A helical surface that mixes water-avoiding side chains with small hydroxyl groups and charges poses a problem of matching. A binder must cover the nonpolar parts closely, yet every polar group it buries loses its water and needs a new partner. The surface here belongs to a type III secretion protein from Burkholderiales, and the binder is a nanobody of 124 residues.

Target sequence: MSSNQNPVLQSLRSLTKKFDASTDGIADFQRRQTNGEQPDPEEFTRLLSQQSVTHSAMNAQFSLLQKPLKTVLNETR

Starting nanobody: QVKLEESGGGLVQAGGSLRLSCAASERTFNLLAVAWFRQAPGAEREFVAVINADGGITYYADSVKGRFTISRDNAKVTVYLQMNNLKREDTAVYFCAVPYLDLSGPSPRYRTYWGQGTQVTVSS

All structures and effects on binding described here come from prediction, and none from laboratory measurement. Residues are numbered sequentially along each chain, without an antibody numbering scheme. Each round makes substitutions in the parent, the best nanobody so far, and is judged against it. At the outset, the CDR1 and CDR2 regions lie mainly against the target's helix from Phe44 to Ser52, while CDR3 meets its Thr45 and Arg46.

## Round 1: positions 100 and 110

Tyr100Trp and Tyr110Phe, both in CDR3, send computed binding down sharply. In the parent, Tyr110 rests against the target's Arg46 and Tyr100 has no lasting contact. The variant cannot be placed reliably on the target. Either the bulkier ring at 100 or the missing hydroxyl at 110 could be responsible, and the parent stays.

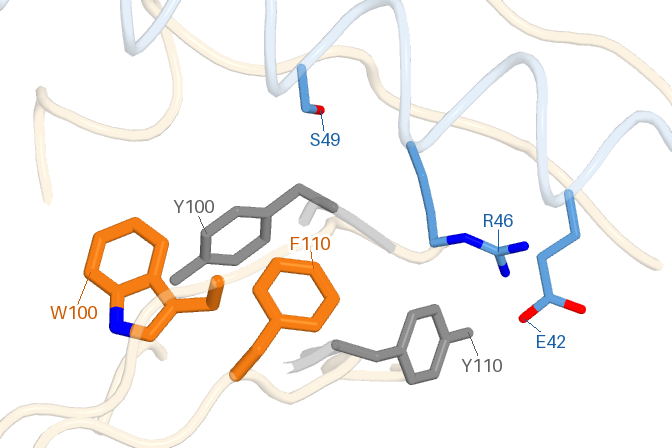
Tyr100Trp and Tyr110Phe laid onto the parent's pose, with old side chains in gray, new ones in orange, and the target's Glu42, Arg46 and Ser49 in blue. In every panel, a dashed line is a polar contact in that particular model; the text goes by what most predictions agree on, which may be fewer bonds.

## Round 2: position 33

With Ala33Asn in CDR1, computed binding goes down. The alanine sits against the target's Leu48 and Ser49, and its backbone forms a hydrogen bond with that serine. Asparagine yields no dependable arrangement, perhaps because so close an approach leaves little room beyond a methyl group. Ala33 is retained.

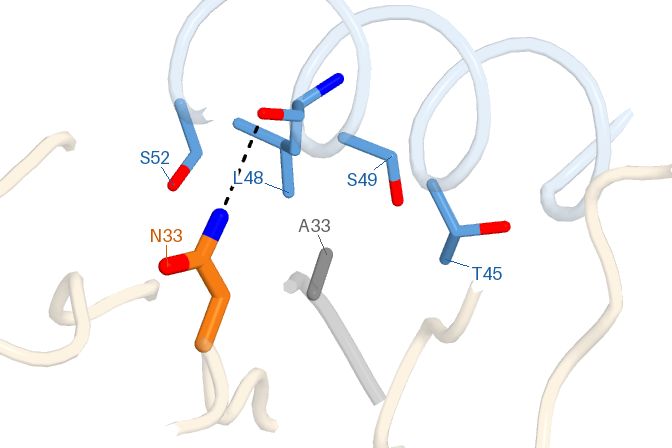
Ala33Asn beside the target's Thr45, Leu48, Ser49 and Ser52.

## Round 3: positions 100 and 111

Computed binding falls steeply when Tyr100Arg and Arg111Tyr are combined. Neither original CDR3 residue touches the target consistently, yet the variant's placement becomes uncertain. The contacts do not explain the loss, and the pair is discarded.

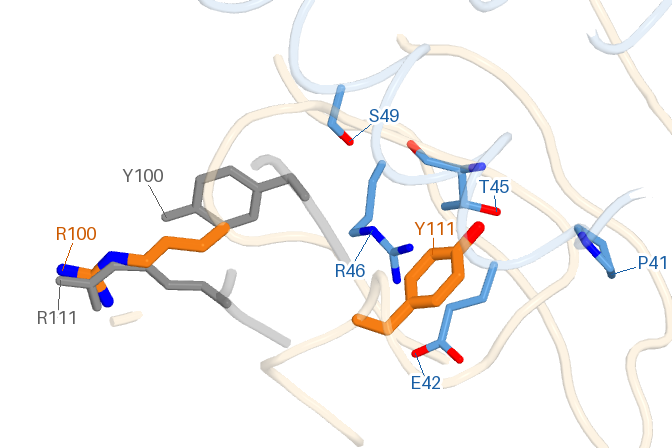
Tyr100Arg and Arg111Tyr overlaid on the parent's pose, near the target's Glu42, Thr45 and Arg46.

## Round 4: position 33

Ala33Asp lowers computed binding. The alanine's close fit at the target's Leu48 and Ser49 gives way to an ill-defined complex. Aspartate is about the size of asparagine, so crowding may again be the cause, here with the added cost of stripping water from a charge. The parent is unchanged.

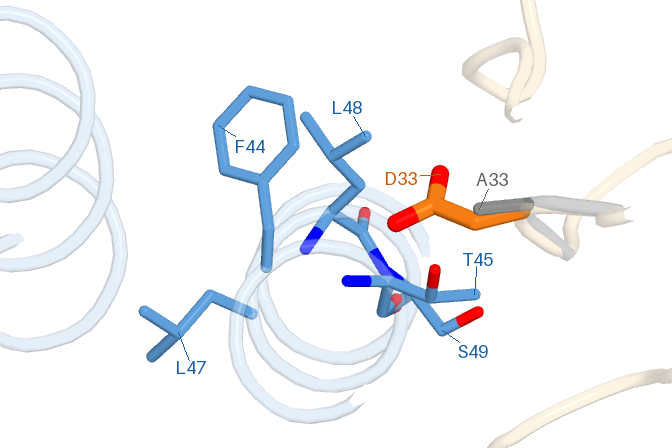
Ala33Asp superimposed on the parent's pose, with target residues including Thr45, Leu48 and Ser49.

## Round 5: position 50

Val50Glu in CDR2 brings a large drop in computed binding. The valine nestles among the target's Phe44, Thr45 and Leu48, whereas the glutamate variant finds no convincing position. This largely nonpolar patch offers no positive charge to balance a carboxylate, which probably accounts for the result. Valine stays.

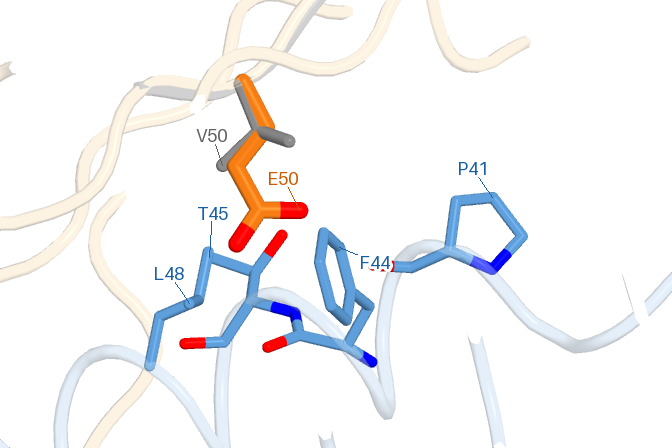
Val50Glu laid onto the parent's pose among the target's Pro41, Phe44, Thr45 and Leu48.

## Round 6: position 57

After Ile57Trp, also in CDR2, computed binding goes far down. Isoleucine leans on the target's Leu48, but with tryptophan the complex is no longer well defined. Both side chains are hydrophobic, so the likelier problem is the size and shape of the rigid indole ring. The substitution is dropped.

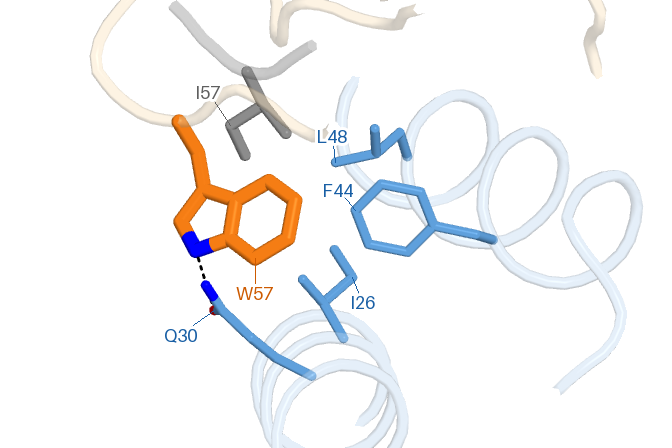
Ile57Trp with the target's Ile26, Gln30, Phe44 and Leu48.

## Round 7: position 101

With Leu101Asn in CDR3, computed binding goes up. The leucine has no persistent partner, while the asparagine forms a hydrogen bond with the target's Gln50. Amides can both donate and accept such bonds, and the gain plausibly comes from putting an idle position in touch with the helix. This variant becomes the parent.

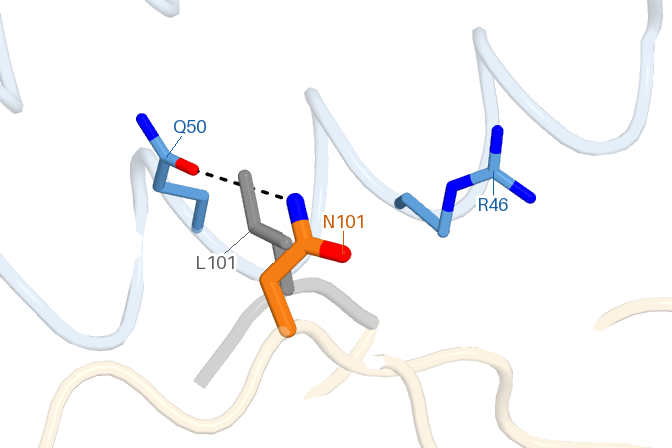
Leu101Asn facing the target's Arg46 and Gln50.

## Round 8: position 103

Leu103Met in CDR3 leaves computed binding about level. Leucine only grazes the target's Lys18, Gln50 and Thr54, and methionine brushes Lys18 alone. Elsewhere, the binder's Pro99 gains contact with the target's Ser49. Exchanging one loosely engaged nonpolar chain for another seems to matter little, and Leu103 remains.

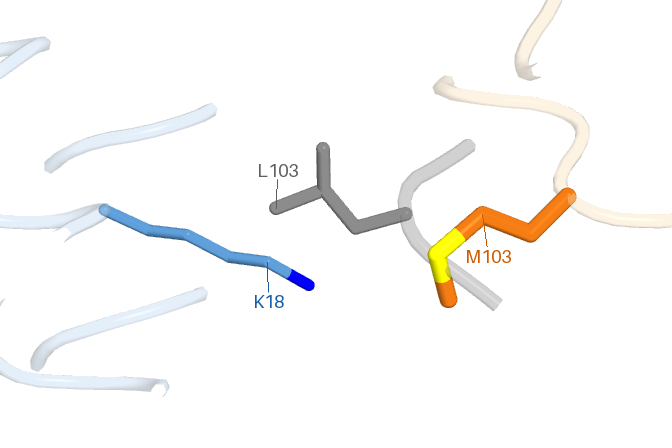
Leu103Met near the target's Lys18, with the parent laid onto the variant's pose.

## Round 9: position 31

Computed binding goes down with Leu31Tyr in CDR1. The parent's leucine lightly skims the target's Ser49, Ser52, Val53 and Ser56. Tyrosine makes a backbone hydrogen bond to Ser52, but leucine does the same in the starting design, so that bond needs no aromatic ring. The contacts leave the decline unexplained, and leucine is kept.

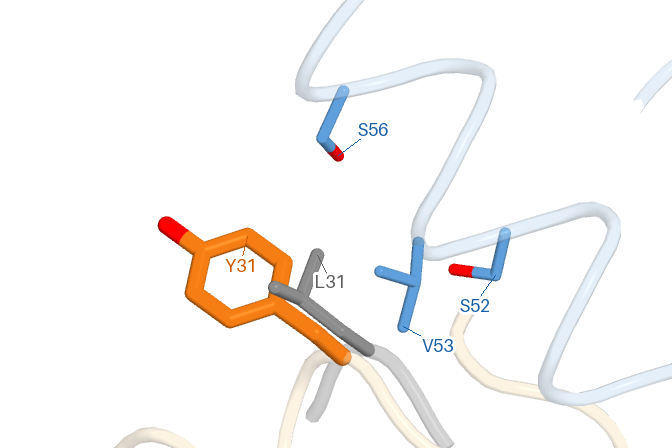
Leu31Tyr alongside the target's Ser52, Val53 and Ser56.

## Round 10: positions 33 and 59

Together, Ala33Val and Tyr59Asn drive computed binding down heavily. In the parent, Ala33 meets the target's Thr45, Leu48 and Ser49, while Tyr59 of CDR2 covers its Phe29, Gln33 and Phe44.

The variant docks differently. Val33 moves onto the patch that tyrosine occupied, also touching the target's Pro41 and bonding through its backbone to Gln33, and Asn59 scarcely reaches the target's Glu42. Crowding at 33, loss of the ring at 59, or both may displace the binder. Neither change is adopted.

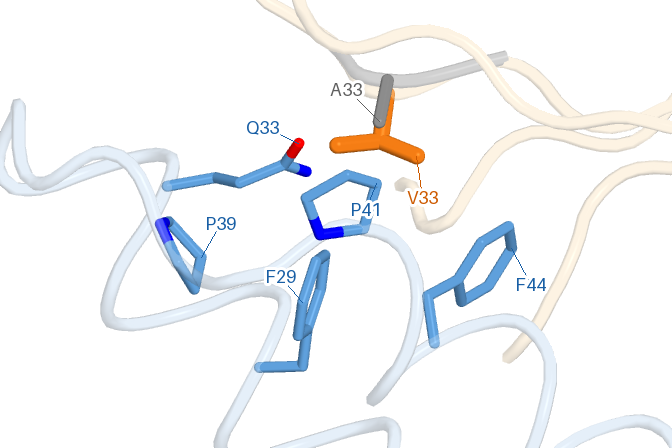
Ala33Val with the target's Phe29, Gln33, Pro41 and Phe44, the parent being laid onto the variant's pose.

## Round 11: position 99

Pro99Ile in CDR3 raises computed binding. Proline lies against the target's Thr45 and Arg46. Isoleucine keeps those contacts, extends to Glu42 and adds a backbone hydrogen bond with Ser49. Its branched chain can cover the carbon-rich parts of these polar residues, and removing the proline ring frees a backbone NH, so both effects may contribute. Ile99 joins Asn101 in the new parent.

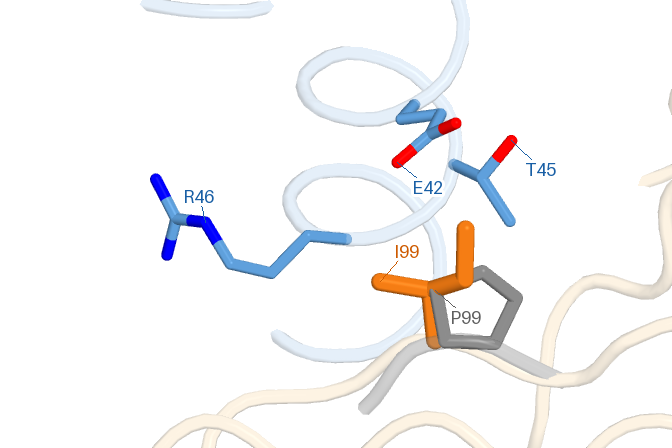
Pro99Ile against the target's Glu42, Thr45 and Arg46.

## Round 12: position 101

Computed binding holds roughly steady with Asn101Ile. Asparagine touches the target's Arg46 and hydrogen-bonds to Gln50, whereas isoleucine makes nonpolar contact with Ser49 and Gln50.

The binder's Ile57 now reaches the target's Phe44, and its Leu103 reaches Val53 and Thr54. In exchange, Ala33 loses the target's Thr45, and Ile99 loses both Glu42 and its bond to Ser49. Gains and losses appear to cancel, so the parent keeps Asn101.

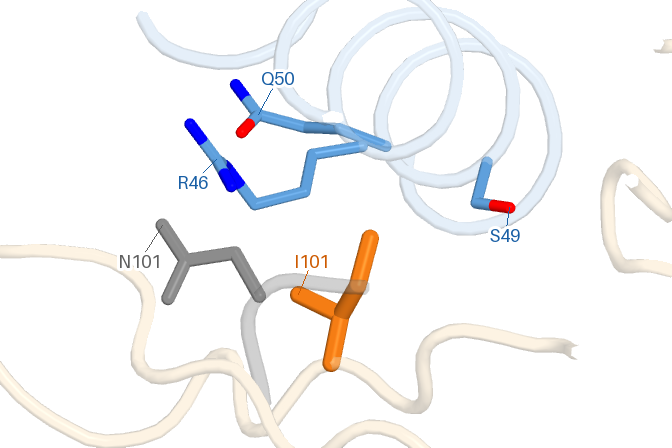
Asn101Ile beside the target's Arg46, Ser49 and Gln50.

## Round 13: position 31

Leu31Asn takes computed binding down a long way. The current parent's Leu31 forms a backbone hydrogen bond with the target's Ser52, and the asparagine variant has no trustworthy placement. Since tyrosine also does worse, an aliphatic side chain may suit this spot, although a backbone contact cannot show why. Leu31 stays.

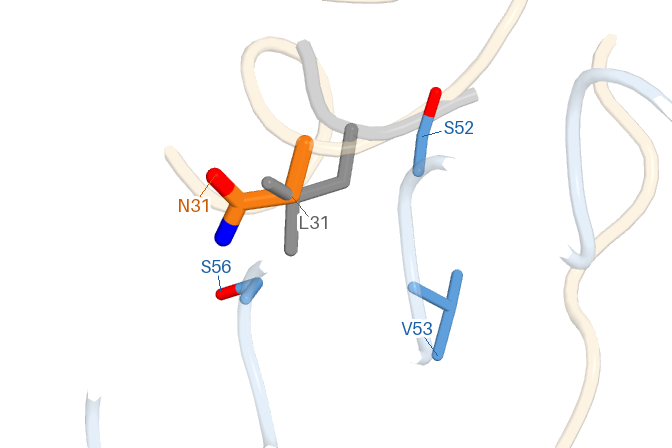
Leu31Asn near the target's Ser52, Val53 and Ser56.

## Round 14: position 33

Ala33Pro causes a large fall in computed binding. Proline touches the target's Leu48 and Ser49 but lacks alanine's contact with Thr45 and its backbone hydrogen bond to Ser49. The ring adds bulk and removes the backbone NH, either of which could spoil the fit.

The binder's Leu31 also loses its bond to the target's Ser52, and Ile99 lets go of Glu42 and Arg46. New contacts from Ile57, Tyr59 and Tyr100 to the target's Phe44, Pro41 and Val53, respectively, do not compensate. The parent stands.

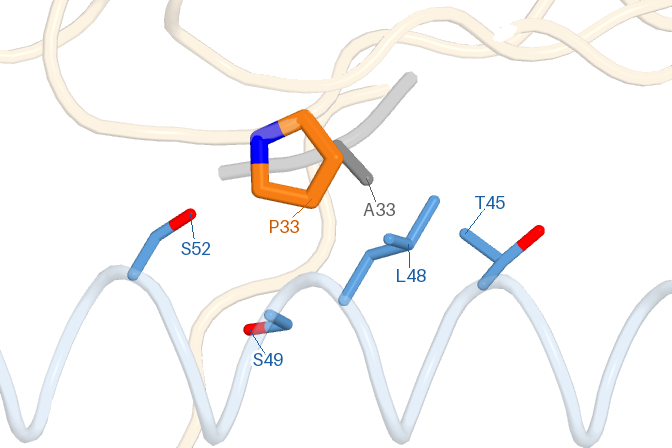
Ala33Pro with the target's Thr45, Leu48, Ser49 and Ser52.

## Round 15: positions 101 and 108

When Asn101Ile is paired with Pro108Val in CDR3, computed binding goes up. Ile101 gives up asparagine's hydrogen bond but spreads across the target's Arg46, Ser49, Gln50 and Val53. Val108 settles against the target's Lys18 and Gln50, where proline has no stable contact. The binder's Leu103 gains a backbone bond to Lys18 and contact with Val53 and Thr54, while Ala33 leaves Thr45 and Ile99 loses its bond to Ser49.

Because Asn101Ile alone is neutral in this same parent, the improvement points to Val108, at least in the company of Ile101. Valine may let the loop lie closer to the hydrocarbon stems of lysine and glutamine. Both substitutions are carried forward.

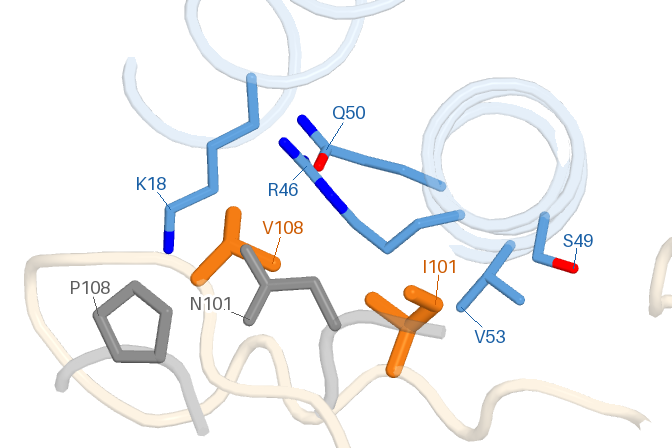
Asn101Ile and Pro108Val among the target's Lys18, Arg46, Ser49, Gln50 and Val53.

## Round 16: positions 52 and 101

Asn52Gly in CDR2, combined with Ile101Leu, moves computed binding down. Asn52 rests on the target's Leu48, a contact that glycine cannot sustain. Leu101 retains the target's Ser49, Gln50 and Val53 but misses Arg46, while the binder's Ala33 regains Thr45. Each substitution gives up some coverage, so neither can be singled out, and both are set aside.

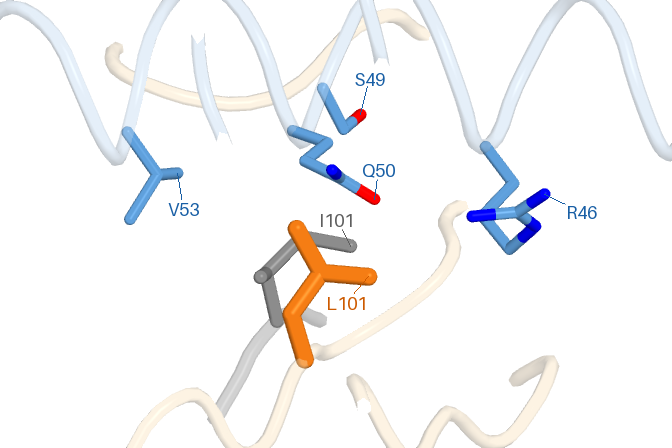
Ile101Leu with the target's Arg46, Ser49, Gln50 and Val53.

## Round 17: positions 35 and 53

Ala35Gln in CDR1 and Ala53Gln in CDR2 leave computed binding essentially where it is. The alanines only just reach the target's Thr45 and Ser52, respectively. Gln35 presses against Thr45 and hydrogen-bonds to it, and Gln53 lies against Ser52, but the binder's Val50 loses the target's Leu48. The new polar contacts may merely repay that loss and the cost of shedding water. The parent is retained.

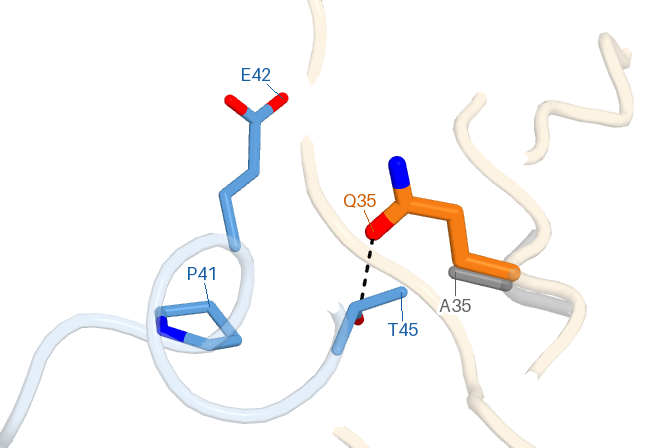
Ala35Gln near the target's Pro41, Glu42 and Thr45.

## The resulting design

The best design is the variant from round 15. It differs from the start by Pro99Ile, Leu101Ile and Pro108Val, all in CDR3. Its computed binding is far higher, and its interface is predicted with confidence.

Final nanobody: QVKLEESGGGLVQAGGSLRLSCAASERTFNLLAVAWFRQAPGAEREFVAVINADGGITYYADSVKGRFTISRDNAKVTVYLQMNNLKREDTAVYFCAVIYIDLSGPSVRYRTYWGQGTQVTVSS

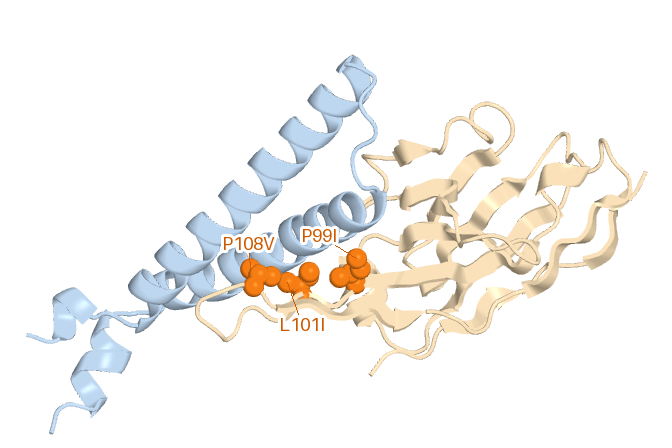
The whole final complex, with the target in pale blue, the binder in pale orange, and side chains that differ from the start as orange spheres.

## What the predictions favor

The predictions favor close, mostly nonpolar coverage of the target's Phe44 and Leu48. The binder's Val50 and Ile57 supply it with modest aliphatic chains, and Asn52 adds contact with Leu48. Tyr59 extends the cover to the target's Phe29 and Gln33, and framework Phe47 meets Pro41. Binder position 33 does best as alanine, with a backbone free to bond to the target's Ser49, and position 31 does best as leucine, which ends up against Ser56.

In CDR3, the predictions favor branched aliphatic side chains, even opposite polar residues. Ile99 covers the target's Thr45 and Arg46, Ile101 spans the helix from Arg46 to Val53, and Val108 meets Lys18 and Gln50. Asparagine serves about equally at 101 while 108 is still proline. Tyr110 flanks the target's Arg46, and Leu103 rests on Val53 and Thr54. Polar links run from the backbones of Leu103 and Gly105 to the target's Lys18, and from Thr112 to its Glu42.

The changes to avoid, by these predictions, are a negative charge at binder position 50, a bulky ring at 57, larger residues or proline at 33, and tyrosine or asparagine at 31. Asn52, Tyr59, Tyr100, Tyr110 and Arg111 are replaced only in pairs of substitutions that lower computed binding, so keeping them is prudent, though their individual importance is unresolved.